# Redesigning a minibinder against ribosomal RNA large subunit methyltransferase H

The target, bacterial ribosomal RNA large subunit methyltransferase H: MKICLLCVGRLSIGYLREGAADFEARLQRYLPVRIVELKEEKSGKNDAEYIRRQEGRRILEKIPAGSFVIALDERGRSVSSEKLAALLERHMMESTPELTLIIGGAYGLCDEVKQRADMLMSLSEMTLTHQMARLVLLEQLYRGFTIVRNEPYHNR

The starting minibinder: GVEEAFRRFYRSRETGDEAYVAYNFGLFAALYYANDEDMPGEQRERGYNEALRVAARASREIRRERRRS

Backbone model:
């Protein structure tokens, strides 16, 4: 199994970029992980639907064939670290070729991306920017793998 | 500042103390939202208030745990 993370935008904040890089490196020890940064749509100022549609088209073009797609959405299913670990383990046992996780830009995801997703997932009850969401997602994935492997990191 | 708060939160994750992690996350997030000049003011204020509520809840949990130990 491989993990593909599709993210709209880049990490412009240095300490967030450093933290995300650390967890990405830690994840490489469990399985191949790649992060694809997609360009933000900057035209159509304050036209959220247009921005979501353009960014959604870029996302859909990059979803690997045969992947299981999880879209991050604040109204998606909230999962505990243990449930995320179980999800990861299940896909590894089922020989899922690739798990693709999607983080939208500032205006969120268009309906077509959400409809393509096999699952909508929420990382936090608190609203997260896309930069914070990337850091939190990478840390949660790492925590999930430490649970699957019964390694010290998660204390619950 | 905000970077110092982030590093405190980041390091706190290694302790395994969930209340302490949540507290430091709330403080970091509050400063993050307070200093995000690109975010609309209403969204920034909402994020700030959400982060403070997270920190306050975590602070009460820390005090509760202190009393038990």
């Amino acid at each position: 199994m491989k993990i593909c993370l599709l993210c709209v935008g880049r990490l412009s904040i240095g300490y967030l970029r450093e933290g995300a890089a650390d967890f990405e490196a830690r994840l490489q020890r469990y399985l191949p992980v790649r992060i694809v940064e997609l360009k933000e749509e900057k035209s159509g100022k304050n036209d959220a639907e247009y921005i979501r549609r353009q960014e959604g088209r870029r996302i859909l073009e990059k979803i690997p064939a045969g992947s299981f797609v999880i879209a991050l959405d604040e109204r998606g299913r909230s999962v505990s670290s243990e449930k995320l670990a179980a999800l990861l383990e299940r896909h590894m046992m089922e020989s899922t070729p690739e798990l693709t996780l999607i983080i939208g830009g500032a205006y969120g995801l268009c309906d077509e991306v959400k409809q393509r997703a096999d699952m909508l997932m929420s990382l936090s009850e608190m609203t997260l920017t896309h930069q914070m969401a990337r850091l939190v997602l990478l840390e949660q994935l790492y925590r999930g793998f430490t649970i699957v492997r019964n390694e010290p990191y998660h204390n619950r | 500042g905000v970077e110092e708060a982030f590093r405190r939160f980041y390091r706190s994750r290694e302790t395994g103390d969930e209340a302490y992690v949540a507290y430091n996350f709330g403080l970091f997030a509050a400063l993050y939202y307070a200093n995000d000049e690109d975010m609309p003011g209403e969204q920034r204020e909402r994020g700030y208030n959400e982060a403070l509520r997270v920190a306050a809840r975590a602070s009460r949990e820390i005090r509760r745990e202190r009393r038990r130990s």

The structures and binding effects described here, however plausible, were computed rather than measured.

## Y10A+R46A

The binder's Y10, in helix 1, lay against target G19, D22 and F23 and hydrogen-bonded to D22, while R46 in helix 3 grazed target T127. Compared with the starting design, our first reference, the mutant was predicted to bind worse. It had no reliable pose. Alanine offers neither ring nor hydroxyl, so losing Y10 was the likelier cause.

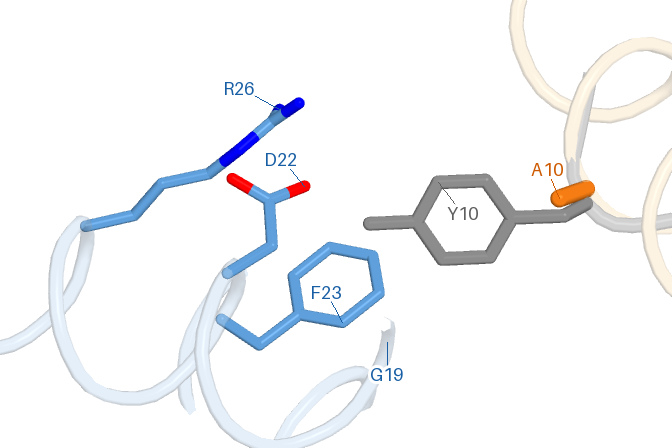
Y10A overlaid on the reference pose near target G19, D22 and F23, with the old side chain gray, the new one orange and target residues blue. The close-ups each come from a single predicted structure, whose polar contacts are dashed; the text goes by what most predictions agree on, which may be fewer bonds.

## F9E+M39L

The binder's F9 brushed target L135, and its loop residue M39 brushed T129. With F9E+M39L in place, predicted binding was far weaker. The pose was uncertain, and such light contacts explain little, though a charge may sit poorly beside a leucine.

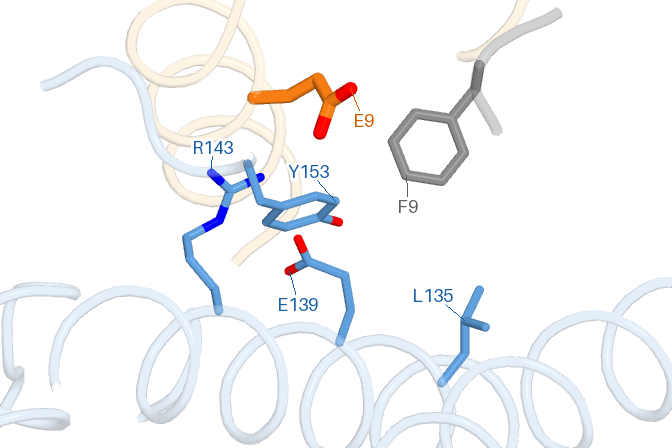
F9E overlaid on the reference pose near target L135 and E139.

## A29F+Y32Q+Y33L

In binder helix 2, A29 and Y33 touched target M126, and Y33 hydrogen-bonded to the T127 backbone. Y32 contacted target I13, T129 and M132, hydrogen-bonding to T129. These changes greatly weakened computed binding, leaving no dependable pose. Glutamine probably covered the greasy patch poorly, and phenylalanine may have crowded M126.

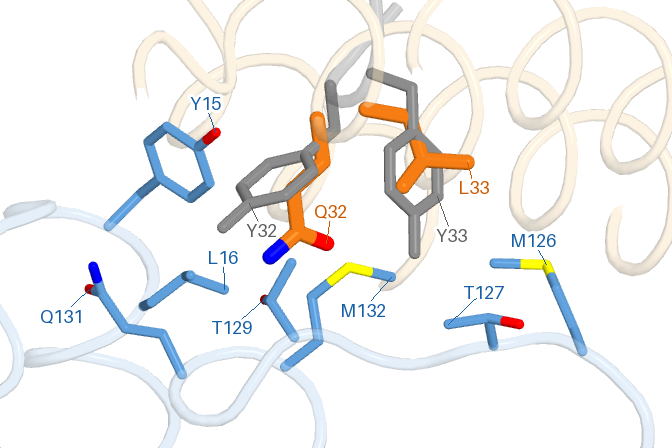
Y32Q and Y33L overlaid on the reference pose near target T127, T129 and M132.

## Y33W+R46Q

The binder's Y33 and R46 both reached target T127, through a backbone hydrogen bond and a glancing contact respectively. In silico, affinity declined relative to the reference. No trustworthy pose emerged, but tryptophan may have been too bulky here.

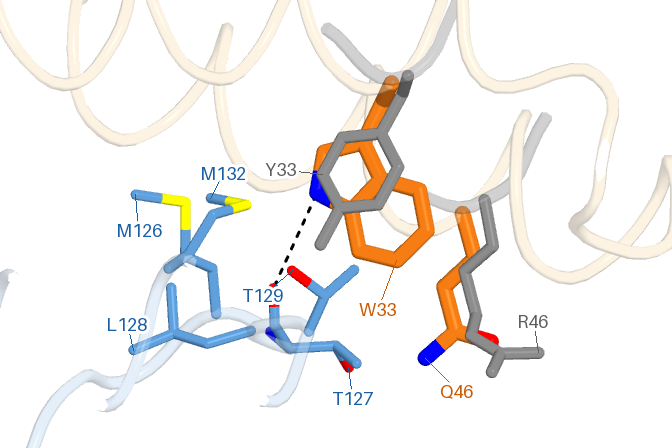
Y33W and R46Q near target M126 and T127.

## E3R+G16L

The binder's E3 rested on target Y15, and its loop residue G16 skimmed N155. The pair was predicted to be strongly unfavorable, and its placement was unresolved. Glycine permits backbone angles that leucine resists, so the loop may have suffered, though the charge reversal could also have mattered.

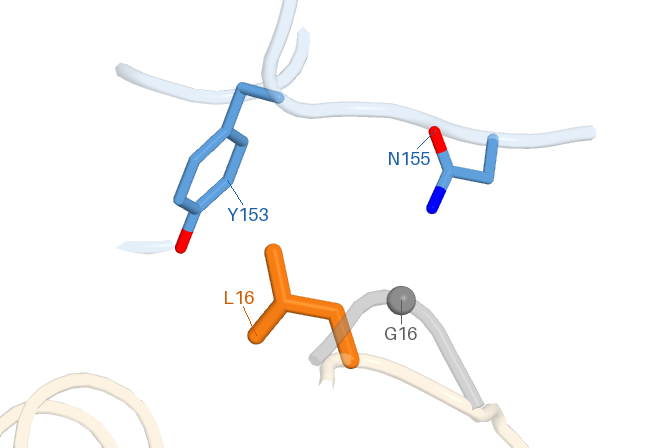
G16L overlaid on the reference pose near target Y153 and N155.

## E14Y+F28V

The binder's E14 formed a salt bridge with target R26, and F28 leaned on target Y15. Set against the reference, this mutant was predicted to bind far worse. There was no clear pose to inspect, but giving up both an ion pair and an aromatic contact was a plausible cause.

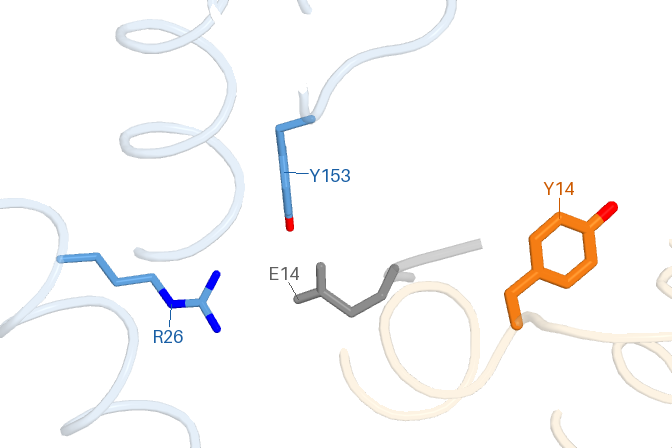
E14Y overlaid on the reference pose near target R26 and Y153.

## E3F+G16K+E18R

The binder's E3 touched target Y15, while its G16 and E18 lightly met target N155 and H154. With these changes, computed binding was far weaker and the pose unreliable. The loop glycine was again missing, and the new positive charges may have been unwelcome near target R156.

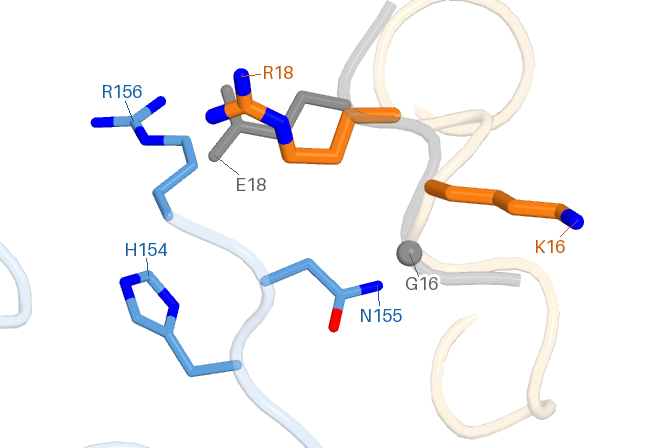
E18R and G16K overlaid on the reference pose near target H154, N155 and R156.

## F9Y+F25L

The binder's F9 grazed target L135, and F25 in helix 2 sat against target M126, L128 and M132. F9Y+F25L strengthened predicted binding and became the reference.

Y9 now brushed both L135 and V136, while L25 contacted M126 and V136. Elsewhere, binder R13 exchanged its packing against target E139 for a salt bridge with D22, and G16 gained a backbone hydrogen bond to target N155. The smaller leucine may have let the helices settle differently.

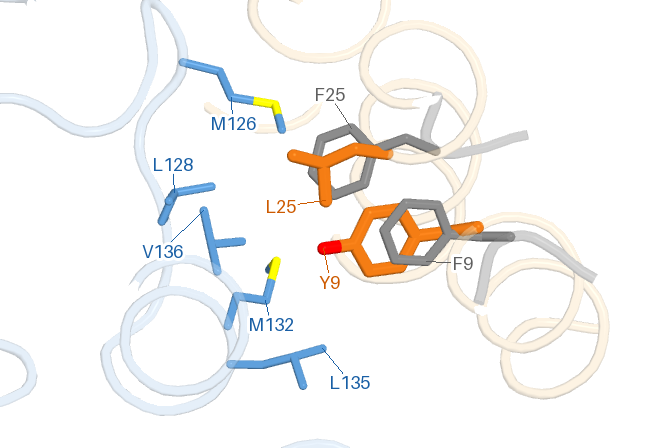
F25L and F9Y near target M126, L135 and V136.

## R13L+Y32F+Y33V

The binder's R13 paired with target D22 and touched F23, but lay near the similarly charged R26. Y32 contacted target I13 and M132, and Y33 contacted T129 and M132 while hydrogen-bonding to the T127 backbone. In silico, affinity improved greatly, and all three changes were carried forward.

L13 packed against target F23 and E139, with a backbone hydrogen bond to R143. F32 spread across target I13, L16, T129 and M132, while V33 made no lasting contact. Relieved repulsion and better nonpolar packing probably helped, and Y33's hydrogen bond proved dispensable in this combination.

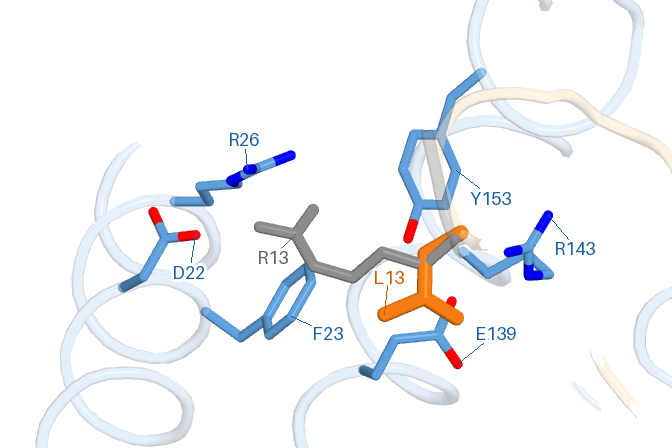
R13L near target F23, R26, E139 and R143.

## F28V+F32L+E50Y

The binder's F28 covered target Y15, L16 and M132, next to F32 on its I13, L16, T129 and M132 patch. E50 in helix 3 hydrogen-bonded to target T127, including its backbone. The combination was predicted to be unfavorable.

V28 and L32 reached only M132, the valine faintly. Y50 lay against target E125 and M126 and hydrogen-bonded to E125, which apparently could not offset the lost rings and T127 bonds.

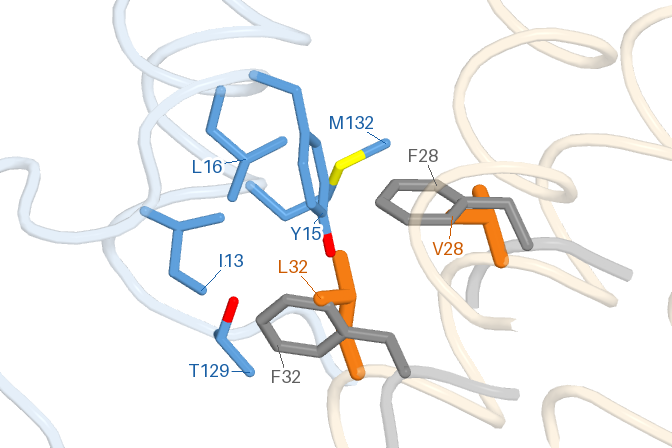
F32L and F28V near target I13, Y15, L16 and M132.

## E3N+G26D+F32I

The binder's E3 lay on target Y15, G26 skimmed M126, and F32 spanned the patch from I13 to M132. Its mutant was judged a far worse binder in the prediction.

N3 kept Y15 and D26 pressed on M126, but I32 retained only M132. The salt bridges from binder R7 and E14 to target E18 and R26 also disappeared. Isoleucine probably lacked the ring's reach, and aspartate was an unlikely partner for methionine.

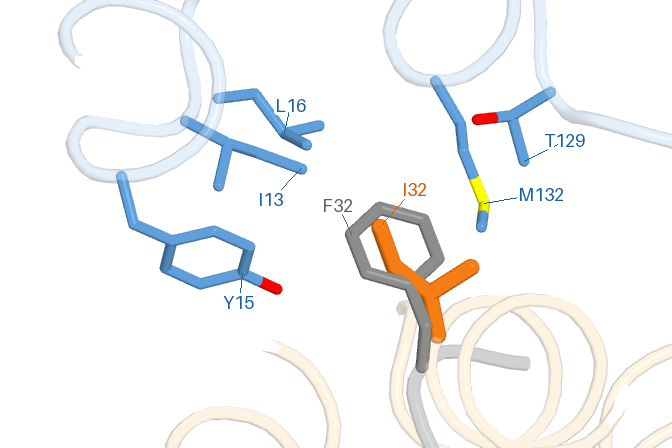
F32I near target I13, L16, T129 and M132.

## F28Y+A51F

The binder's F28 nestled against target Y15, L16 and M132, and A51 just reached M126. With F28Y+A51F, modelled binding was far weaker and no convincing pose remained. A hydroxyl in a greasy site or a large ring in alanine's space could each have been responsible.

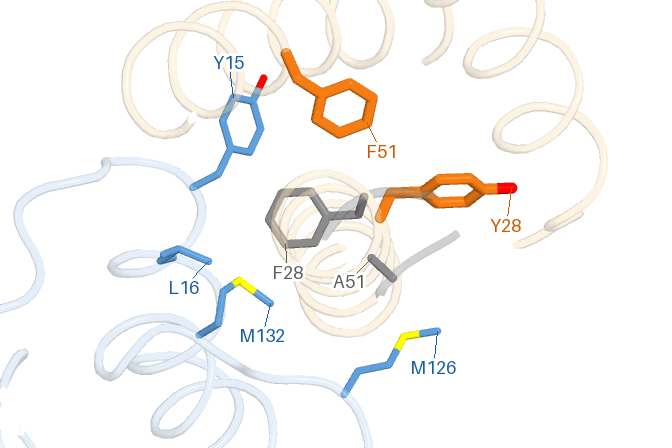
F28Y and A51F overlaid on the reference pose near target Y15, L16, M126 and M132.

## V21R+G47Q+R57K

The binder's V21 and G47 had no persistent target contacts, while R57 formed a salt bridge with target E125. These changes strengthened computed binding, making this the new reference.

R21 hydrogen-bonded to the target's N155 backbone and lay against R143 despite their like charges. Q47 reached target T127, and K57 preserved the salt bridge. The gain plausibly came from longer side chains engaging previously idle positions.

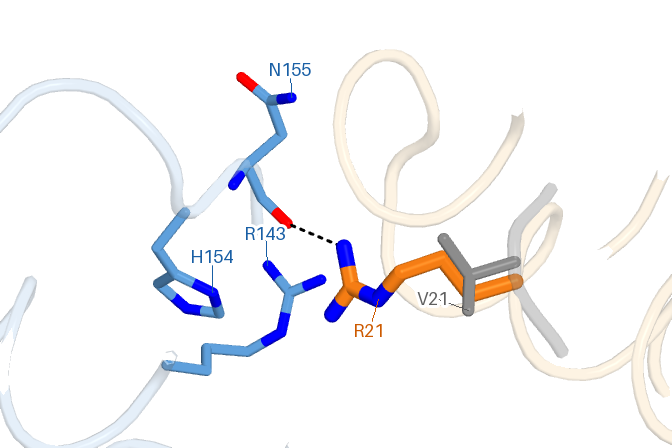
V21R near target R143, H154 and N155.

## L25M+A29I+Q47S

The binder's L25 touched target M126 and V136, A29 touched M126 and M132, and Q47 rested on T127. In silico, affinity fell below that of the reference.

M25 traded V136 for L128, I29 kept the same partners, and S47 scarcely reached T127. Binder F28 and F32 both lost target L16, and F32 lost T129, suggesting that the bulkier isoleucine may have nudged helix 2 outward.

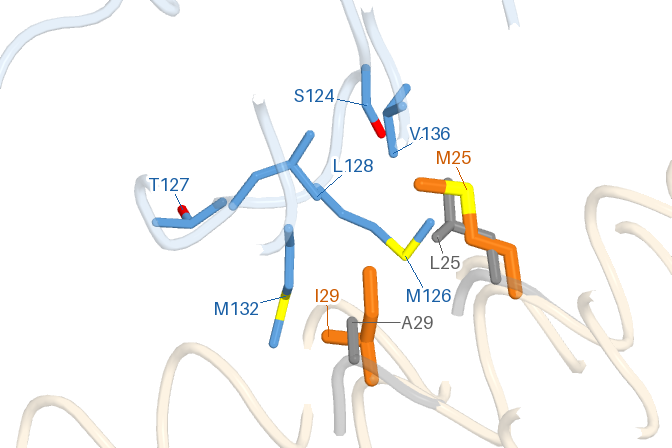
L25M and A29I near target M126, L128, M132 and V136.

## Y10L+L13R+F32L

The binder's Y10 contacted target G19 and F23 and hydrogen-bonded to D22. L13 lay against target F23 and E139, and F32 covered the patch from I13 to M132. This trio was predicted to be highly unfavorable.

L10 kept only F23, and L32 only M132. R13 gained a salt bridge to E139, but lost F23 and brought its charge near target R143. Thinner packing at all three sites probably outweighed the new ion pair.

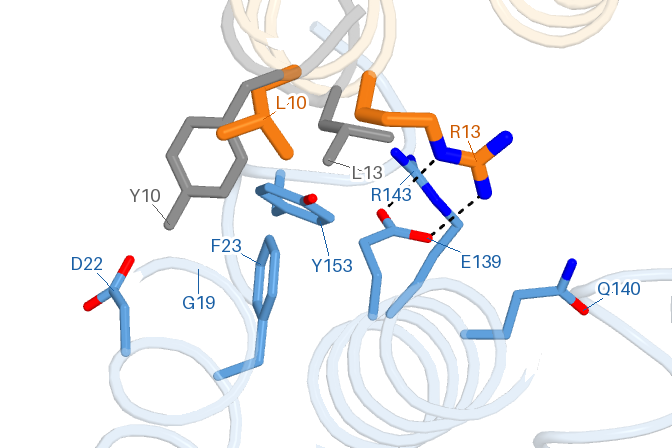
L13R and Y10L near target D22, F23, E139 and R143.

## L13R+Q47G

The binder's L13 sat on target F23 and E139, and Q47 on T127. Weighed against the reference, the mutant's predicted binding was far worse.

R13 again paired with E139 while losing F23 and approaching R143. G47 lost its target contact, and binder L25 lost V136. Arginine seemed a poor fit, though glycine could also have loosened helix 3.

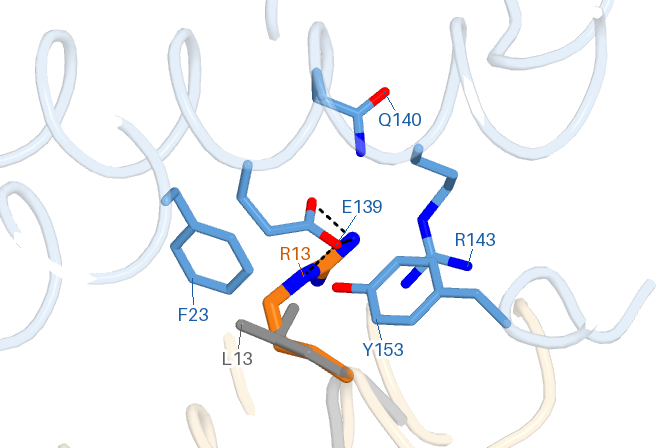
L13R near target F23, E139 and R143.

## What this target wants

The best design carried F9Y, R13L, V21R, F25L, Y32F, Y33V, G47Q and R57K. It was predicted to bind far better than the start, with a confidently modelled interface.

Its sequence: GVEEAFRRYYRSLETGDEAYRAYNLGLFAALFVANDEDMPGEQRERQYNEALRVAAKASREIRRERRRS

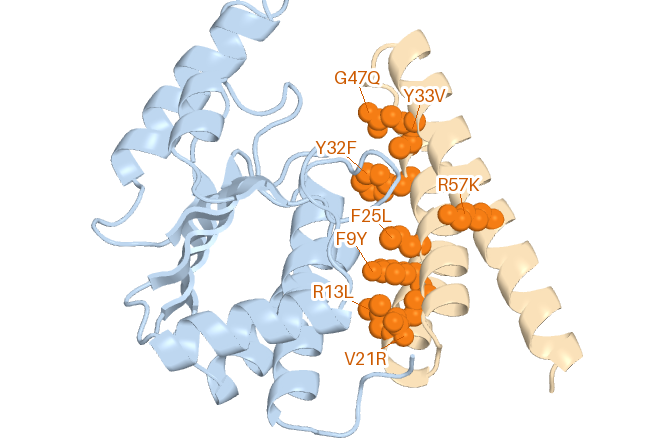
The final complex, with the target pale blue, the binder pale orange and changed side chains as orange spheres.

Because changes always came in groups, individual preferences remain inferences. The predictions favored an aromatic core, with binder F6, F28 and F32 covering the target surface formed by I13, Y15, L16, M132 and L135. Beside it, they favored leucine at 25 and a small alanine at 29 against target M126. In helix 1, they favored Y10, whose ring met target F23 and whose hydroxyl could bond to D22, along with a nonpolar leucine at 13.

Around this core, the favored design used polar side chains: binder E14 and K57 paired with target R26 and E125, R21 reached the N155 backbone, and Q47 and E50 held T127.

The predictions argued against swapping the rings at 10, 28 or 32 for smaller side chains, adding bulk at 29 or 51, restoring arginine at 13, or replacing E3 or the loop glycine at 16.